The starting design is a 71-residue helical minibinder against an isochorismatase from Pseudomonadota. Every structure and every effect on binding described here is predicted by computation, not measured.

Target sequence: MGKTALLIIDMQSEMQARLDAGRAAVNREAGAAIAALAGACRAKGVAVVHVRHHDAGPASPLHPDAPGAQPMPCDAALPGEAVFLKSTSSAFASTDLAAHLRGQGIDRLIITGAVLGFCVTSTVRAAADLGFAVILPRDACLGFDLPGMGLSAEEIARVSFGLLGADFATLTTTPEVIASL

Starting binder sequence: MKSIAQKMQEARSSAIDDEEFVDKLVKLAKDTGKKDEVSKLLDEYMKGLSHAHALALEEAYKEIKKQLKEL

Computed backbone of the complex, before any changes:
Amino acid sequence: MGKTALLIIDMQSEMQARLDAGRAAVNREAGAAIAALAGACRAKGVAVVHVRHHDAGPASPLHPDAPGAQPMPCDAALPGEAVFLKSTSSAFASTDLAAHLRGQGIDRLIITGAVLGFCVTSTVRAAADLGFAVILPRDACLGFDLPGMGLSAEEIARVSFGLLGADFATLTTTPEVIASL
Amino acid sequence: MKSIAQKMQEARSSAIDDEEFVDKLVKLAKDTGKKDEVSKLLDEYMKGLSHAHALALEEAYKEIKKQLKEL
């Protein structure tokens, strides 16, 4: 039986800034859920891996020099925890994440973070296609609306979790994951 | 002293919706007189987005470009 890792995707200060601005969202308390997951994982010797997004455009809130690119408290890395910087939606496409996970004997991932309909979705689908078993605690996945496309945060979450749970991941909750560690 | 790029980062982060983002960028360009720099930085921002994110922002992008042209 292989090992499990917790992945924290894109929980950077830009996400908190959107919440503070009043953007319509689901799972507004995902940061607290992720902090609880990380603490429980660390207590059990389960690897915690951090993935952060960097945009190249200087005006992007996720540009590496922007305050928005800094990790939220729930994504603060302890010594020895791996950090990957990505420029793609999927955490795998622009990093050595897959090689790192396989080199550690990891074959099961608890995937969390932001944004549910984009980087989280792309990462879950890529992980499943690469042969990882995926555990997806719904309450640990932060999502926003997409008003330019006429989509509410709730609509995006319903479809995203529906599709991901159908063929890519085991849907669960943060309390259930913690109880199973 | 914040650069134009840094002010645009703040405008994006603090906007509740696309309409407010448009208003913030146009105001920034008007207040600073730097519409060409705002326009160039906006193009670089859009180019760095995924296709889906760029499509979601397309109407805001067009509106910003239109209003900057009128300055």

The binder's first and third helices rest on the target loop spanning Pro58 to Pro61. Binder Gln9 hydrogen-bonds to the backbone of target Pro58, binder Ser13 hydrogen-bonds to target Glu14, and binder Arg12 lies near target Arg23. Further along, a binder loop reaches target Phe118 and Leu146. Each trial makes replacements in the parent sequence, the best binder so far.

Problem 1. What do p.Ala5Tyr and p.Ala15Ser do to the complex?

Solution. They are predicted to destabilize it severely. Binder Ala5 rests against target Pro58, so tyrosine may be too bulky there, but the variant cannot be placed reliably enough to tell.

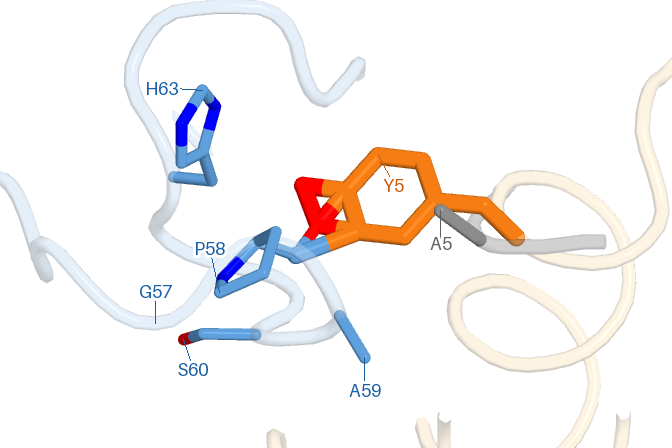
Binder p.Ala5Tyr near target Pro58 and Ala59, with the old side chain gray, the new one orange and target residues blue. Here and below, any dashes link polar atoms that lie close in one sampled model; the text follows the consensus of the predictions, so the two can differ.

Problem 2. How do p.Met8Ser, p.Arg12Tyr and p.Glu44Asp fare?

Solution. Predicted affinity falls sharply. The original side chains touch target Ala59, Pro61 and Pro58, respectively. Shortening two of them may weaken the hold on this loop, though no trustworthy arrangement emerges to inspect.

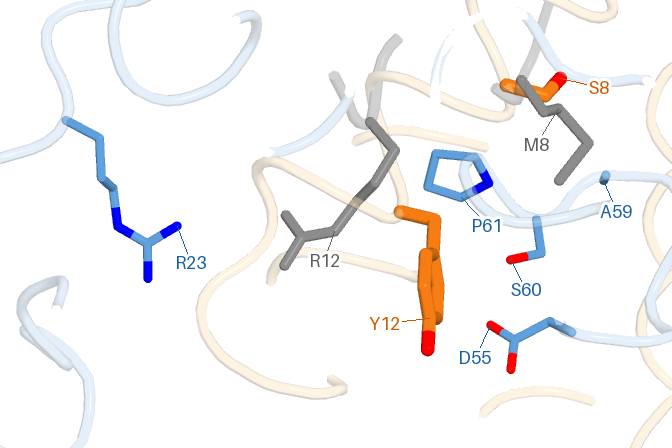
Binder p.Arg12Tyr and p.Met8Ser near target Arg23, Ala59 and Pro61.

Problem 3. What follows from p.Arg12Met with p.Ile16Lys?

Solution. Predicted affinity rises, and both replacements enter the parent sequence. Binder Met12 keeps the contact with target Pro61 without putting a positive charge beside target Arg23, which plausibly relieves repulsion. Binder Lys16 meets target Ala21, where isoleucine met Gly22, and may also contribute.

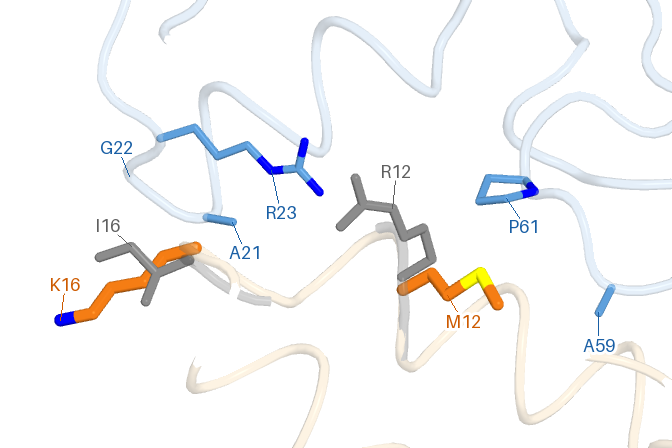
Binder p.Arg12Met and p.Ile16Lys with target Ala21, Gly22, Arg23 and Pro61.

Problem 4. How does the calculation judge p.Ala15Lys, p.Tyr45Phe and p.Leu55Met?

Solution. It strongly disfavors them. The backbone of binder Ala15 hydrogen-bonds to target Arg23; lysine loses that bond and brings a like charge close, probably causing repulsion. Binder Phe45 still meets target Ser60, while binder Met55 only grazes target Met149, against which leucine was packed.

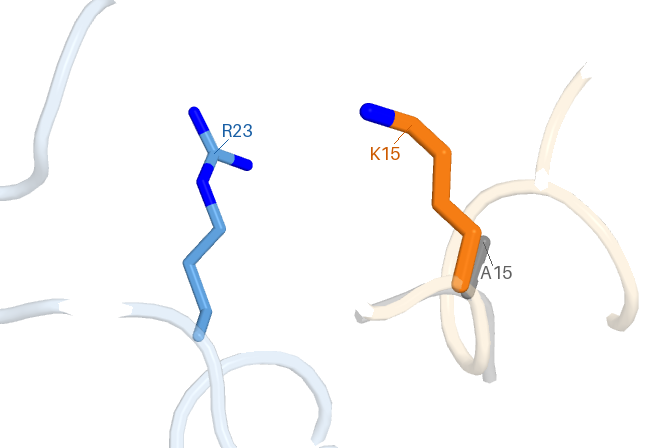
Binder p.Ala15Lys beside target Arg23.

Problem 5. What is the effect of p.Gln9Arg, p.Ala54Gly and p.Leu57Thr?

Solution. The trio is predicted to stabilize the complex greatly and is carried forward. Binder Arg9 preserves glutamine's hydrogen bond to the target Pro58 backbone and its packing against target Ala59, Pro61 and Ala66. At two positions previously without steady contact, binder Gly54 brushes target Arg18 and Arg23, and binder Thr57 brushes target Leu146 and Gly148.

Elsewhere, binder Ala5 and Met12 gain contact with target Ala59, and binder Lys16 with target Gly22, although binder Ala15 loses its hydrogen bond. Flexible glycine and smaller, polar threonine may let the binder loop settle, but these modest changes do not fully explain the gain.

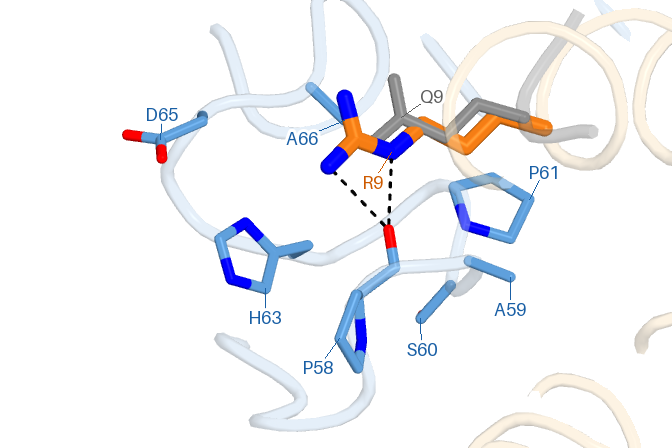
Binder p.Gln9Arg with target Pro58, Ala59, Pro61 and Ala66.

Problem 6. Where do p.Met8Phe and p.Tyr45Phe take predicted affinity?

Solution. It falls steeply. Binder Phe8 still touches target Ala59, while binder residue 45, without its hydroxyl, trades target Pro61 for Ala59. Binder Ala5 and Met12 both lose target Ala59, suggesting that the replacements disturb the fit around this loop.

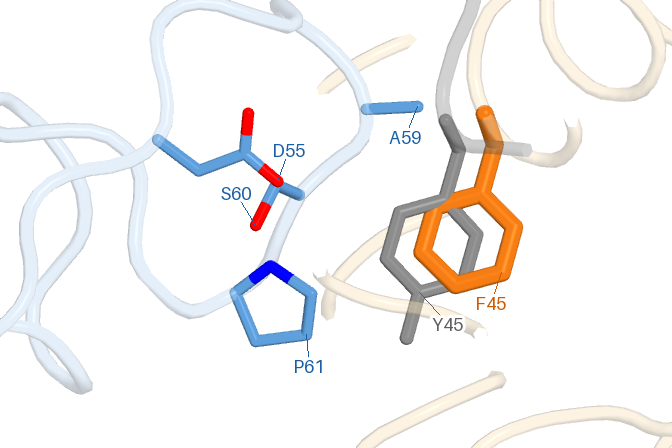
Binder p.Tyr45Phe near target Ala59, Ser60 and Pro61.

Problem 7. What happens with p.Ala5Gln, p.Ser13Leu and p.Lys16Phe?

Solution. The combination is heavily disfavored by the calculation, which finds no dependable binding arrangement. Leucine cannot reproduce the side-chain hydrogen bond from binder Ser13 to target Glu14. That is one possible cause, and added bulk at binder positions 5 and 16 is another.

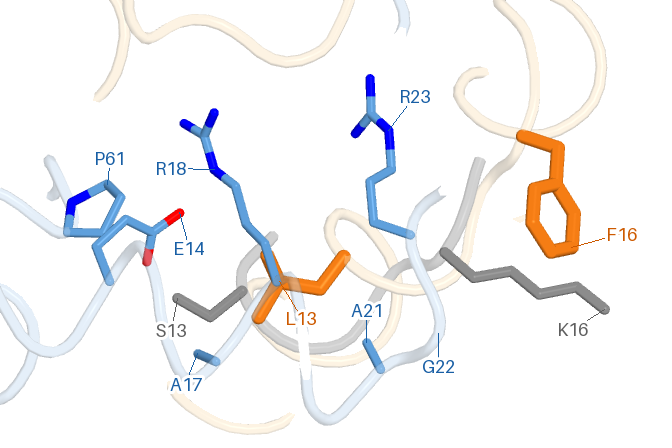
Binder p.Ser13Leu and p.Lys16Phe near target Glu14, Ala21 and Gly22.

Problem 8. How does the complex respond to p.Ser14Met and p.Ser50Arg?

Solution. A large destabilization is predicted. Binder Ser50 hydrogen-bonds to target Asp55, whereas arginine finds no lasting partner despite its complementary charge. A short hydroxyl side chain seems to suit the geometry. Binder residue 14 only skims target Ala21 in either form.

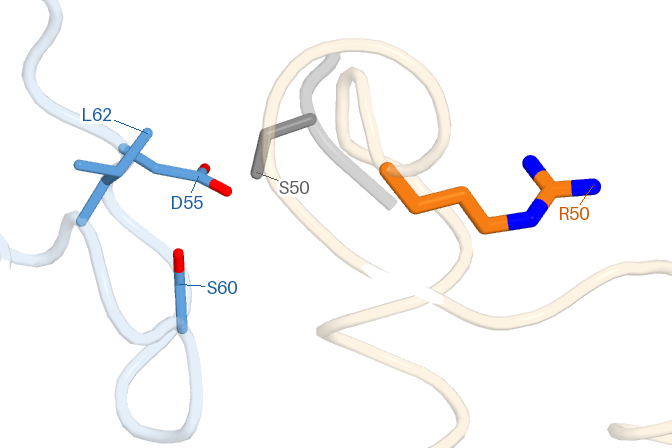
Binder p.Ser50Arg with target Asp55, Ser60 and Leu62.

Problem 9. What comes of p.Ser13Val, p.Asp18Asn and p.Glu44Asp?

Solution. Predicted affinity falls far below that of the parent sequence. Binder Val13 touches target Pro61 but forfeits the hydrogen bond to target Glu14, and binder Asn18 meets target Pro147 more loosely than aspartate did. Either loss could matter; binder residue 44 remains peripheral.

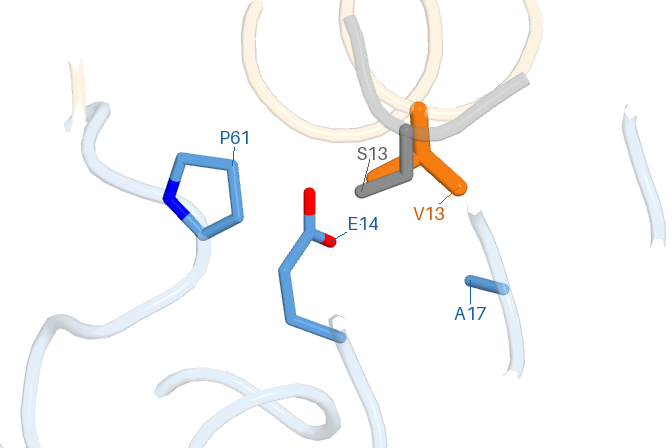
Binder p.Ser13Val among target Glu14, Ala17 and Pro61.

Problem 10. Are p.Ala5Gly and p.Leu55Met favored or disfavored?

Solution. They are strongly disfavored by the calculation. Binder Gly5 lacks the methyl group that rested on target Pro58 and Ala59, and may also loosen its helix. Binder Met55 keeps target Arg23 but loses target Pro147, perhaps fitting less snugly than branched leucine.

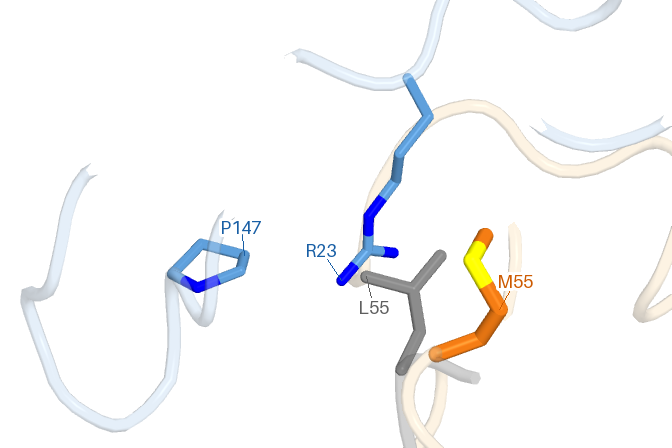
Binder p.Leu55Met with target Arg23 and Pro147.

Problem 11. What results from p.Lys16Ile with p.Gly54Ser?

Solution. Predicted affinity falls. Binder Ile16 touches target Ala21 and Arg23 as well as Gly22, and binder Ser54 adds a faint contact with target Leu146. The contacts do not explain the decline.

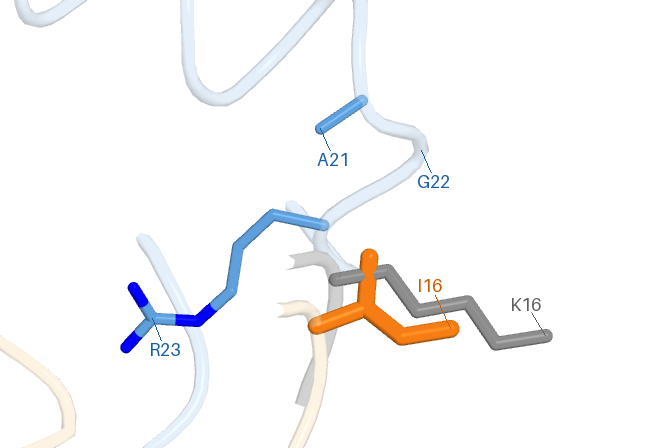
Binder p.Lys16Ile beside target Ala21, Gly22 and Arg23.

Problem 12. How do p.Arg9Tyr and p.Leu55Gln compare with the parent sequence?

Solution. They are predicted to destabilize the complex greatly. Binder Tyr9 lies along the target loop but lacks the hydrogen bond to its Pro58 backbone. Polar Gln55 in the binder gives up leucine's packing against target Arg23 and Pro147. Both losses plausibly contribute.

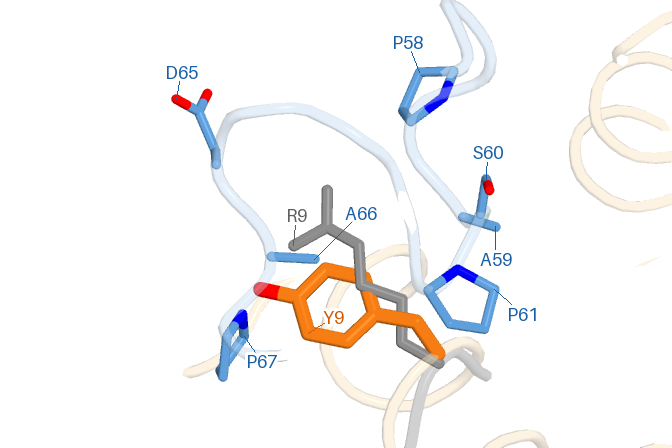
Binder p.Arg9Tyr near target Pro58, Pro61, Ala66 and Pro67.

Problem 13. What is predicted for p.Lys16Ile, p.His53Arg and p.Thr57Leu?

Solution. A steep fall in affinity is predicted. Binder His53 hydrogen-bonds to target Arg18 and Arg23 and nestles against target Val115 and Phe118. Arginine retains only Phe118 and forms a salt bridge with target Asp55, apparently a poor exchange. Binder Leu57 also loses threonine's light contacts, while binder Ile16 still meets target Gly22.

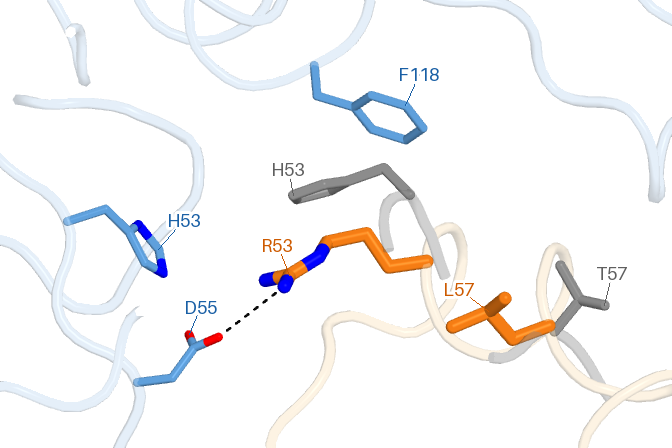
Binder p.His53Arg and p.Thr57Leu with target His53, Asp55 and Phe118, the old binder superimposed on the new pose.

Problem 14. What does a trial of p.Arg9Trp and p.His53Arg give?

Solution. The pair is disfavored by the calculation. Binder Trp9 hydrogen-bonds to the backbone of target Pro58 and Ser60, though it leaves Pro61. Binder Arg53 merely grazes target Arg18, so losing histidine's network is a likely cost.

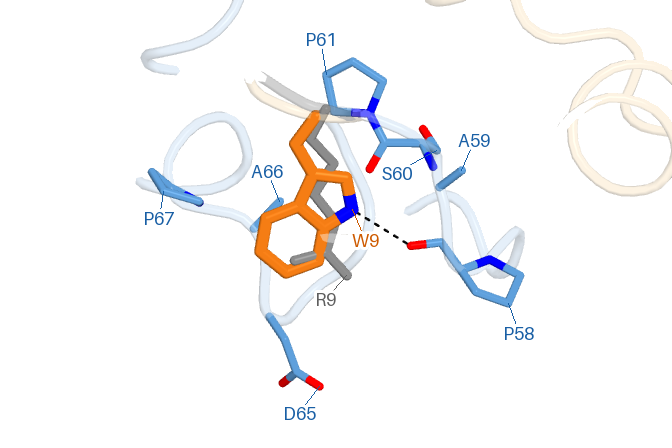
Binder p.Arg9Trp with target Pro58, Ser60, Asp65 and Pro67.

Problem 15. How do p.Ala5Ile, p.Leu41Ile and p.Leu55Glu affect the complex?

Solution. Together they are predicted to destabilize it substantially. Binder Glu55 swaps leucine's packing for a negative charge near target Asp55, which probably repels it. Binder Ile5 also loses target Ala59, and binder Ile41 slips off target Pro58.

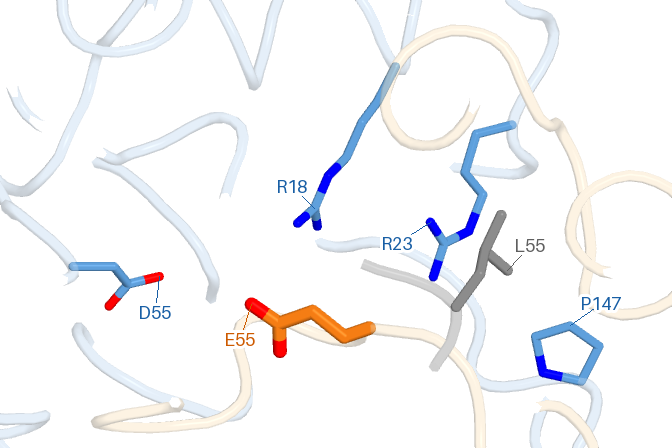
Binder p.Leu55Glu near target Arg23, Asp55 and Pro147.

Problem 16. Which way do p.Met12Trp and p.Ala52Arg move predicted affinity?

Solution. It falls sharply. Binder Trp12 keeps target Pro61 but loses Ala59, and binder Arg52 lies against target Asp55 where alanine met Phe118. The whole binder shifts, suggesting that the original fit cannot accommodate one or both larger side chains.

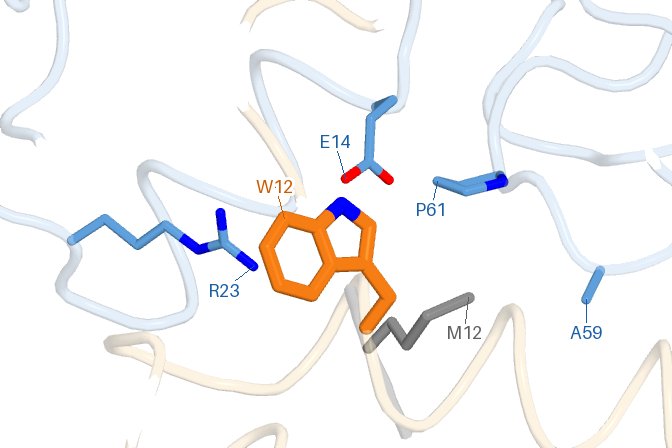
Binder p.Met12Trp with target Glu14, Arg23, Ala59 and Pro61.

The best design overall comes from trial 5 and carries p.Gln9Arg, p.Arg12Met, p.Ile16Lys, p.Ala54Gly and p.Leu57Thr. The calculation strongly favors it over the start and models its interface with confidence.

Final binder sequence: MKSIAQKMREAMSSAKDDEEFVDKLVKLAKDTGKKDEVSKLLDEYMKGLSHAHGLATEEAYKEIKKQLKEL

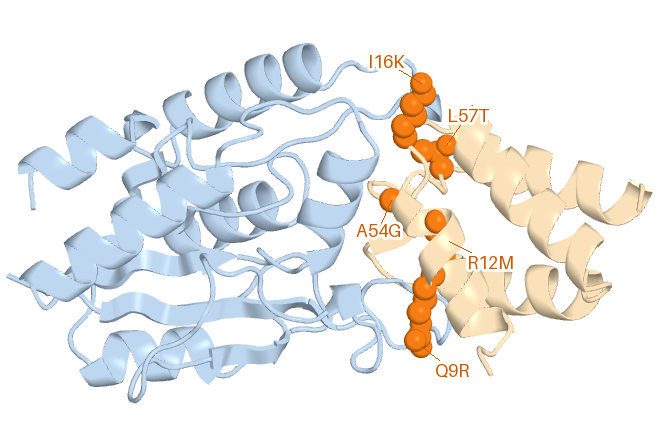
The final complex, with the target pale blue, the binder pale orange and side chains that differ from the start as orange spheres.

Because every trial combines replacements, the preferences of individual positions are inferences. Around the target loop from Pro58 to Pro61, the predictions favor close packing from a small Ala5, flexible nonpolar Met8 and Met12, and Leu41 and Tyr45 of the binder, with binder Arg9 donating a hydrogen bond to the loop's backbone. They also favor short hydroxyl side chains at binder positions 13 and 50, facing target Glu14 and Asp55.

In the binder loop, the favored arrangement has small Ala52 against target Phe118, His53 linking target Arg18 and Arg23 to Val115 and Phe118, and hydrophobic Leu55 against target Arg23 and Pro147, accompanied by binder Gly54 and Thr57. The predictions argue against positive charge beside target Arg23, negative charge beside target Asp55, arginine at binder positions 50, 52 or 53, and added bulk at binder position 5.